Mutating a nanobody against a bacterial virulence factor domain-containing protein

The surface this nanobody covers on its target, a bacterial virulence factor domain-containing protein, has three parts: a helix lined with acidic side chains, a neighboring patch of aromatic residues and leucines, and a set of strands.

Target sequence: MAELTVIRWRDIPAQVTAKEGRTTARRLLPDRFQEAIDEAALRAGLFGTDDYLAEWQRDTKPCGDDLEAAVEEEATRIDTAYPVDVLETLARAGGLREGTPA

Starting nanobody (VHH): QLQLQESGPGLVKPSETLSLTCTVSGGPVIARMVRTGWIRQPPGKGLEWIGHISHTGKTFYNPSLENRVTISVDTSKNQFSLKLSSVTAADTAVYYCARVVLTFRGDTVSESEYRGQGTLVTVSS

Backbone model:
Amino acid sequence: MAELTVIRWRDIPAQVTAKEGRTTARRLLPDRFQEAIDEAALRAGLFGTDDYLAEWQRDTKPCGDDLEAAVEEEATRIDTAYPVDVLETLARAGGLREGTPA
Amino acid sequence: QLQLQESGPGLVKPSETLSLTCTVSGGPVIARMVRTGWIRQPPGKGLEWIGHISHTGKTFYNPSLENRVTISVDTSKNQFSLKLSSVTAADTAVYYCARVVLTFRGDTVSESEYRGQGTLVTVSS
Repeated sequence: MAELTVIRWRDIPAQVTAKEGRTTARRLLPDRFQEAIDEAALRAGLFGTDDYLAEWQRDTKPCGDDLEAAVEEEATRIDTAYPVDVLETLARAGGLREGTPA
Repeated sequence: QLQLQESGPGLVKPSETLSLTCTVSGGPVIARMVRTGWIRQPPGKGLEWIGHISHTGKTFYNPSLENRVTISVDTSKNQFSLKLSSVTAADTAVYYCARVVLTFRGDTVSESEYRGQGTLVTVSS
């Protein structure tokens, strides 16, 4: 069964991967996403520490058999859902959405 | 072999600008997923990440220092630099240049950090 994974640092997405058996597709998100992660990690005091690596997370769900279409659709959805102002707010909050428990 | 070498004065007077250069050999100073920047360790304290520059040329600075720090890159010499203005005795530290590479393997993320030997910069009259 094909599965789609979004890799994120705290609440900021970085990459979309889809996989079925040995077949994979992937898409890095636009540069602004990793830039937001860099800012968030520095503001949280985590950049360059083991705790920074510990904050990488994965969200996995089923997807259709066309792996390339699945990653493209999800990357487009994320790109639309995270305009620059949303990413700037997340970055200033250390990568945590408002109301996220500690 | 990837190597980083700091160079610059070891003594800086208060109110002046601390200036260091890092020369990188064995790898490019600019590449996607590569972060090059500076760390310092004041005497008796932990490491403090000063800031870095990404492949797009955007700089990311520790908020406690951001109005005094400039990091820049000279790709023709494969070097990057630190300028820290208006120094005080609190800026005395060992300064390290660093190169961090993030690697995505499928859905796994890993990080490699390369650091120079470090150079002591003393702020004193």

All structures and binding effects described here are computed, and nothing has been measured. Numbering runs sequentially along each chain and follows no antibody scheme.

At the start, the binder's CDR1 loop forms salt bridges from Arg32 to target Asp31 and from Arg35 to target Asp38. CDR2 lies along the same acidic helix, framework Trp49 covers target Leu42 and Phe47, and CDR3 reaches across target Tyr52 and Trp56 to the strands. Each step mutates the best design so far, called the reference, and is compared with it.

Step 1, Arg35→Met/Tyr61→Leu — predicted effect: strongly unfavorable for binding. In the reference, binder Arg35 pairs with target Asp38 and rests against Phe47, while Tyr61 in CDR2 only grazes target Leu42. The variant cannot be placed reliably on the target. Methionine cannot form the salt bridge, which is a plausible cause, though the two mutations are not separated.

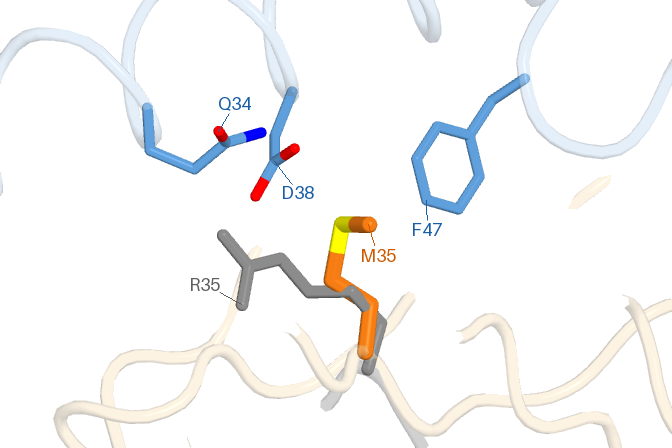
Arg35→Met beside target Gln34, Asp38 and Phe47, with the old side chain in gray, the new one in orange and target residues in blue. In every panel, a dashed line is a polar contact in that particular model; the description keeps to bonds found in a majority of the models.

Step 2. With Phe60→Arg/Gly106→Trp, the binder is predicted to hold the target much less tightly. Phe60 in CDR2 lies over target Glu35, Asp38 and Glu39, and the backbone of Gly106 in CDR3 hydrogen-bonds to target Gln15. No dependable complex emerges for the variant. Arginine might seem suited to those acids, but losing the flat ring or crowding CDR3 may outweigh any attraction.

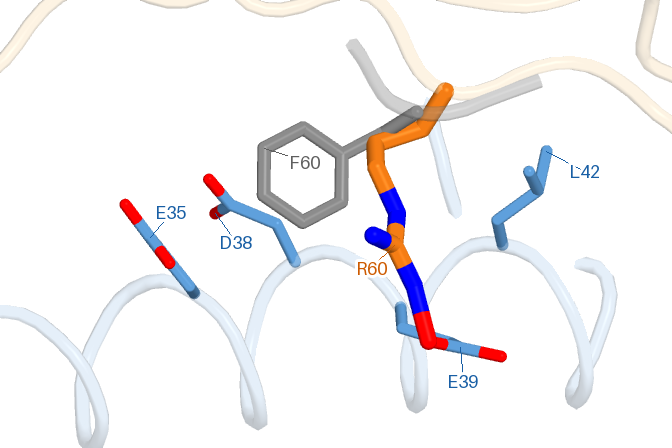
Phe60→Arg beside target Glu35, Asp38, Glu39 and Leu42.

Step 3 models Met33→Gly/Gly106→Pro, which appears to enhance binding. Position 33 in CDR1 has no steady target contact before or after. The backbone hydrogen bond at binder position 106 moves from target Gln15 to Thr17, and binder Phe104 and Arg105 gain backbone bonds to target Arg26 and Gln15, although some packing is lost elsewhere. Proline may stiffen CDR3 in a shape that suits the strands, but Gly33 could also contribute. Both mutations enter the reference.

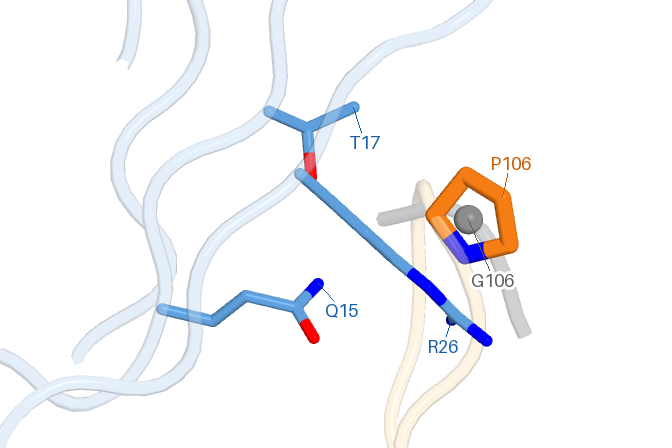
Gly106→Pro with target Gln15, Thr17 and Arg26.

Step 4, Arg35→Lys/Val109→Pro — computed effect: strongly unfavorable for binding. Lys35 keeps the salt bridge to target Asp38 but gives up arginine's packing against Gln34 and Phe47. In CDR3, Val109 touches target Ile7 and Trp56, whereas proline reaches only Trp56. Neighboring contacts shift too, with binder Pro106 replacing Arg105 as the backbone partner of target Gln15. Thinner packing may be the cost in this setting.

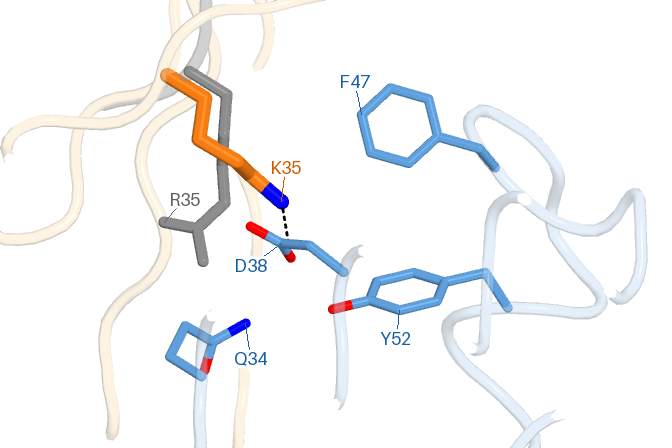
Arg35→Lys among target Gln34, Asp38, Phe47 and Tyr52.

Step 5. With Leu102→Phe/Val109→Pro, the modeled binder grips the target far less tightly. Leu102 in CDR3 only brushes target Gln34 and Tyr52, and phenylalanine settles against Ala14 and Trp56 instead. However, Pro109 makes no lasting contact, and binder Arg105 and Pro106 lose their backbone bonds to target Gln15 and Thr17. The new packing seems to come at the expense of the loop's hold on the strands.

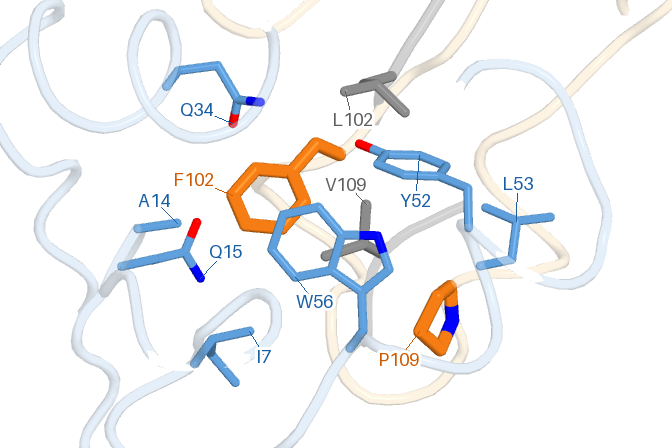
Leu102→Phe/Val109→Pro with target residues including Ile7, Ala14, Tyr52 and Trp56.

Step 6. What is modeled here is Thr36→Asn/Leu102→Phe, and it appears to impair binding severely. Phe102 now leans on target Tyr52, which leucine hardly reached, and position 36 in CDR1 has no stable contact in either form. These contacts do not explain the drop.

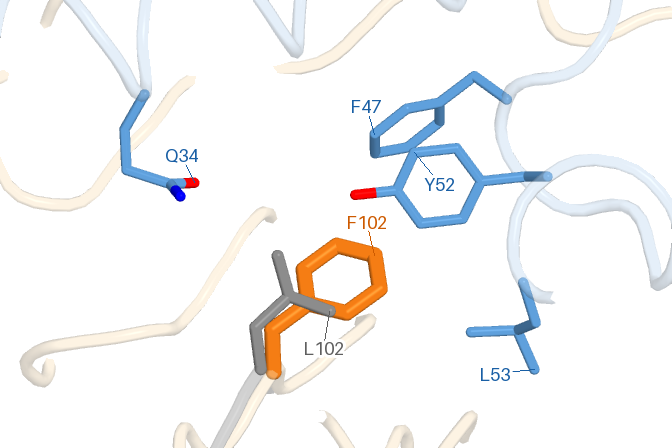
Leu102→Phe near target Gln34, Phe47, Tyr52 and Leu53.

Step 7, Arg35→Lys/Leu102→Phe — predicted effect: strongly unfavorable for binding. Both original residues lie near target Gln34, with Arg35 also bridging to target Asp38, and the variant has no trustworthy placement. Phe102 has now fared badly with three different partners, suggesting that the larger ring fits poorly here, though it has not been tested alone.

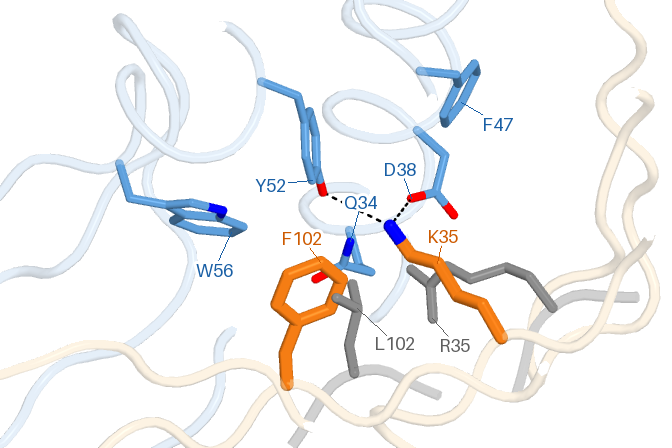
Arg35→Lys/Leu102→Phe with target Gln34, Asp38, Phe47, Tyr52 and Trp56.

Step 8. With Asp107→Trp/Val109→Tyr, the binder is expected to attach much less tightly. In the reference, Asp107 in CDR3 forms a salt bridge with target Lys19 and a backbone bond with Arg58, while binder Val109 sits against target Ile7 and Trp56. The variant's position is uncertain. The mutations remove a charge pair, and two large rings may also overfill the space.

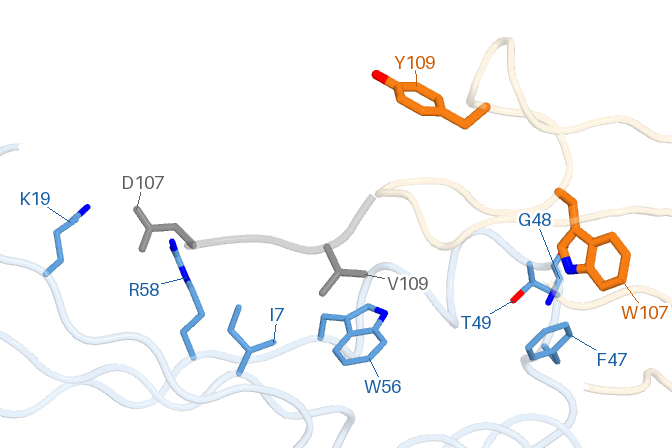
Asp107→Trp/Val109→Tyr laid onto the earlier design's pose, with target residues including Ile7, Lys19, Trp56 and Arg58.

Step 9 models Lys58→Tyr/Val109→Tyr, which appears to weaken binding greatly. Lys58 in CDR2 lies against target Glu35, so tyrosine removes a positive charge beside the acidic helix. No convincing complex is available to show new contacts. Tyr109 is shared with the previous step, hinting that bulk beside target Ile7 and Trp56 is unwelcome.

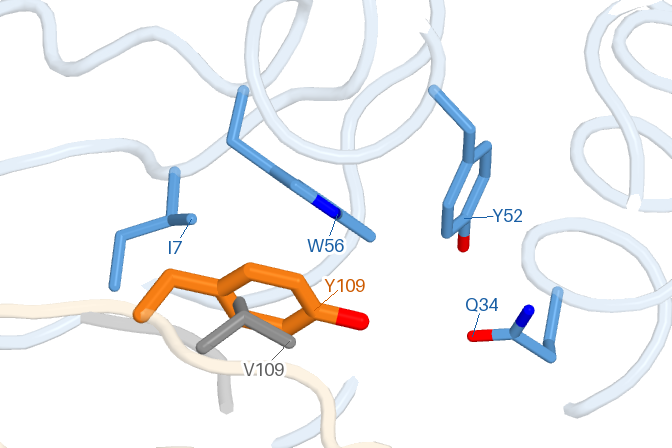
Val109→Tyr with target Ile7, Gln34, Tyr52 and Trp56.

Step 10, Tyr61→Leu/Val109→Trp — computed effect: strongly unfavorable for binding. Leu61 skims target Leu42 just as tyrosine does. Trp109 keeps valine's contacts with target Ile7 and Trp56 and adds Gln57 and Arg58, while binder Leu102 also reaches target Trp56. The contacts offer no explanation, and touching more of the target evidently does not guarantee a better prediction.

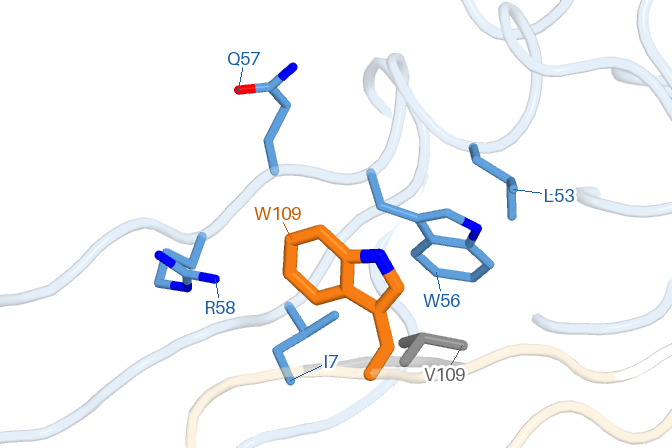
Val109→Trp with target Ile7, Leu53, Trp56, Gln57 and Arg58.

Step 11. With Phe60→Tyr/Glu111→Tyr, the binder is predicted to bind about as tightly as before. Tyr60 preserves the ring's seat on the acidic helix and extends to target Leu42. In CDR3, Glu111 rests only on target Leu53, and tyrosine adds Tyr52. Binder Thr56, however, loses its packing on target Asp31 and its hydrogen bond to Glu35, so gains and losses may cancel. The step 3 design remains the reference.

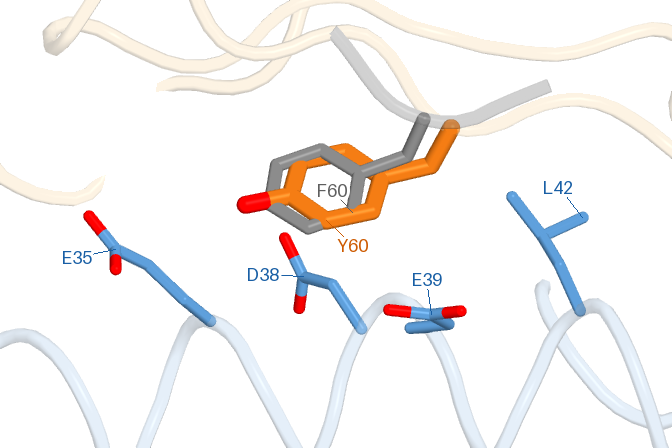
Phe60→Tyr beside target Glu35, Asp38, Glu39 and Leu42.

Step 12. The modeled change is Ser54→Leu/Val109→Pro, and it appears to enhance binding. Ser54 in CDR2 has no steady partner, whereas leucine lies against target Gln34 and Glu35, whose side chains offer nonpolar stems beneath their polar tips. Binder Arg32 gains packing on target Leu28 and hydrogen bonds to the backbone of Leu28 and Leu29. Pro109 leaves target Ile7 and Trp56 and merely grazes Arg58, and binder Phe104 lets go of target Arg26 and Trp56. Since Pro109 appeared in two poor variants, Leu54 is the likelier source of the gain, though it is not isolated. Both are carried forward.

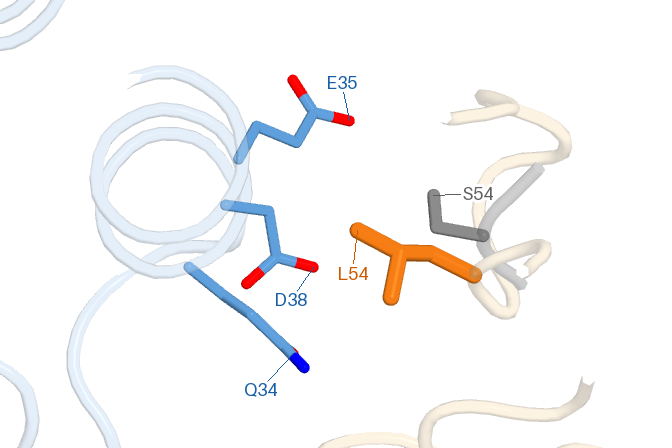
Ser54→Leu beside target Gln34, Glu35 and Asp38.

Step 13, Arg32→Glu/Glu111→Tyr — predicted effect: unfavorable for binding. Glu32 still touches target Leu28 but loses the backbone bonds and the salt bridge to Asp31, and probably repels that acid. In the current reference, binder Glu111 hydrogen-bonds to target Tyr52 and Trp56, whereas tyrosine retains only contact with Leu53. Binder Arg35 also parts from target Phe47 and Tyr52. Either mutation could be responsible.

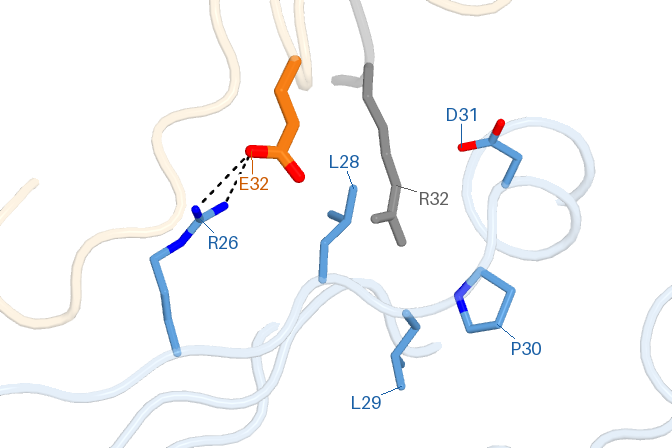
Arg32→Glu with target Arg26, Leu28, Leu29, Pro30 and Asp31.

Step 14. With Arg35→Lys/Phe104→His, the binder is predicted to hold the target more tightly. Lys35 sheds arginine's packing but keeps the salt bridge to target Asp38 and the hydrogen bond to Tyr52. In CDR3, Phe104 lies on target Ile7, Gln15 and Leu28, whereas histidine rests against Arg26 and hydrogen-bonds to it, as its ring nitrogens allow. Lysine's poor showing in steps 4 and 7 points toward His104 as the helpful change, but the background differs too. This pair joins the reference.

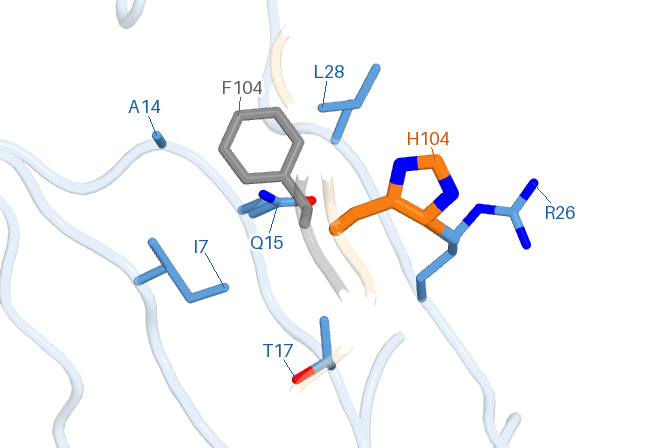
Phe104→His with target residues including Ile7, Gln15, Arg26 and Leu28.

Step 15 models Pro106→Gly/Glu111→Tyr, which appears to impair binding severely. Pro106 presses on target Lys19 and makes a backbone bond to Arg58, and glycine does neither. Backbone bonds from binder Thr103 to target Gln15, and from binder Arg105 and Thr108 to target Arg58, vanish as well, consistent with a slacker loop. Tyr111 trades glutamate's hydrogen bond to target Tyr52 for one to Gln34 and may share the blame.

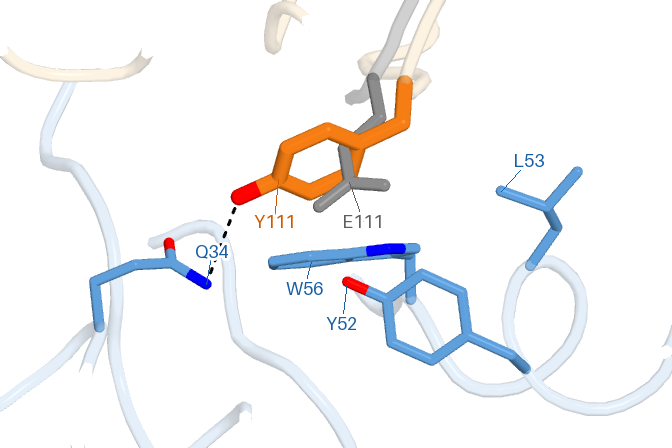
Glu111→Tyr among target Gln34, Tyr52, Leu53 and Trp56.

Step 16, Pro109→Thr/Glu111→Leu — computed effect: strongly unfavorable for binding. Binder position 109 stays marginal, brushing target Leu53 in place of Arg58. Leu111 loses glutamate's hydrogen bond to target Tyr52 and its packing on Tyr52 and Trp56. Binder Lys35 and Leu102 also lose hold of Tyr52 and Trp56 on the target, respectively, suggesting that Glu111 helps organize this part of the interface.

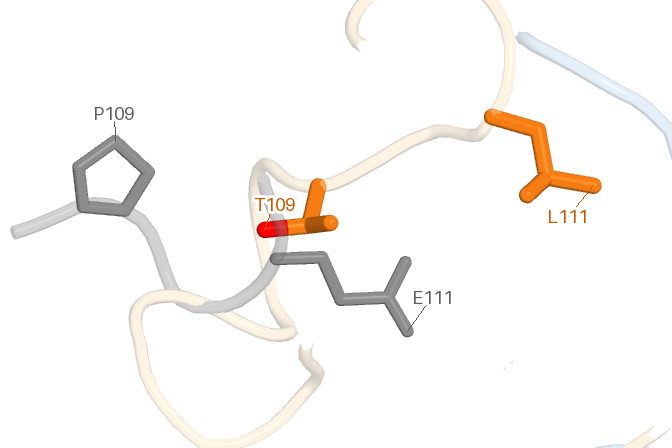
Pro109→Thr/Glu111→Leu, with the old binder laid onto the new pose and no target residue close enough to draw.

Step 17. With Leu54→Ile/Phe60→Leu, the binder is expected to bind far less tightly. In the reference, Leu54 covers target Gln34 and Glu35, and binder Phe60 covers target Asp38 and Glu39. The variant finds no reliable position. Both replacements are hydrophobic, so side-chain shape probably matters at one or both sites.

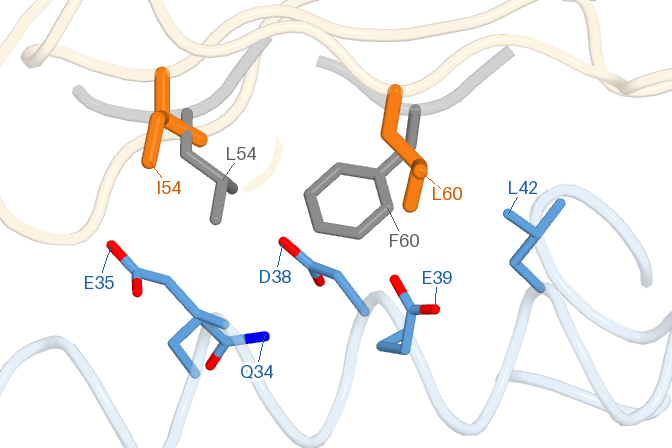
Leu54→Ile/Phe60→Leu beside target Gln34, Glu35, Asp38, Glu39 and Leu42.

The best design overall comes from step 14 and carries Met33→Gly/Arg35→Lys/Ser54→Leu/Phe104→His/Gly106→Pro/Val109→Pro. Its predicted binding is far better than that of the start, and its interface is modeled with confidence.

Final sequence: QLQLQESGPGLVKPSETLSLTCTVSGGPVIARGVKTGWIRQPPGKGLEWIGHILHTGKTFYNPSLENRVTISVDTSKNQFSLKLSSVTAADTAVYYCARVVLTHRPDTPSESEYRGQGTLVTVSS

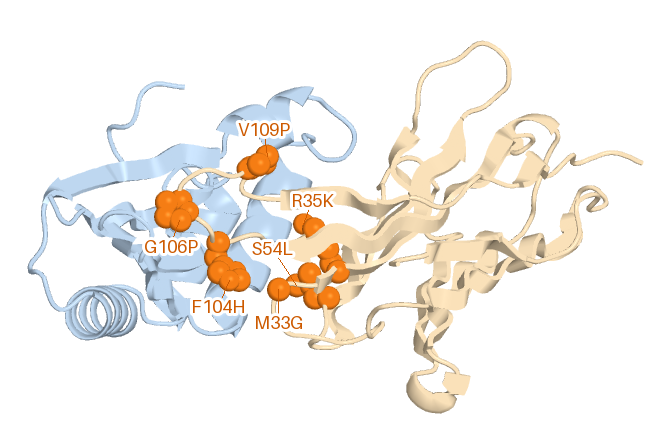
The whole final complex, with the target in pale blue, the binder in pale orange and side chains that differ from the start as orange spheres.

Along the target's acidic helix, the predictions favor positive charges and hydrogen-bond donors: binder Arg32 and His55 facing target Asp31, binder Thr56 facing target Glu35, and binder His52 with a basic residue at 35 facing target Asp38. Whether lysine can replace arginine at 35 seems to depend on its surroundings. They also favor well-fitted nonpolar side chains on the binder, with leucine at 54, an aromatic ring at 60, and Trp49 over target Leu42 and Phe47. Of these, binder positions 49, 52, 55 and 56 are supported by modeled contacts alone.

In CDR3, the predictions favor proline at 106 in a loop whose backbone bonds to target Gln15 and Arg58, histidine at 104 against target Arg26, and glutamate at 111 against target Tyr52 and Trp56. They disfavor variants that remove the positive charge at binder position 32 or 35, lose the ring at 60, or put phenylalanine at 102, leucine at 111 or large aromatics at 106, 107 or 109. Because the mutations all come in pairs, each preference is an inference that may hold only alongside the neighboring residues.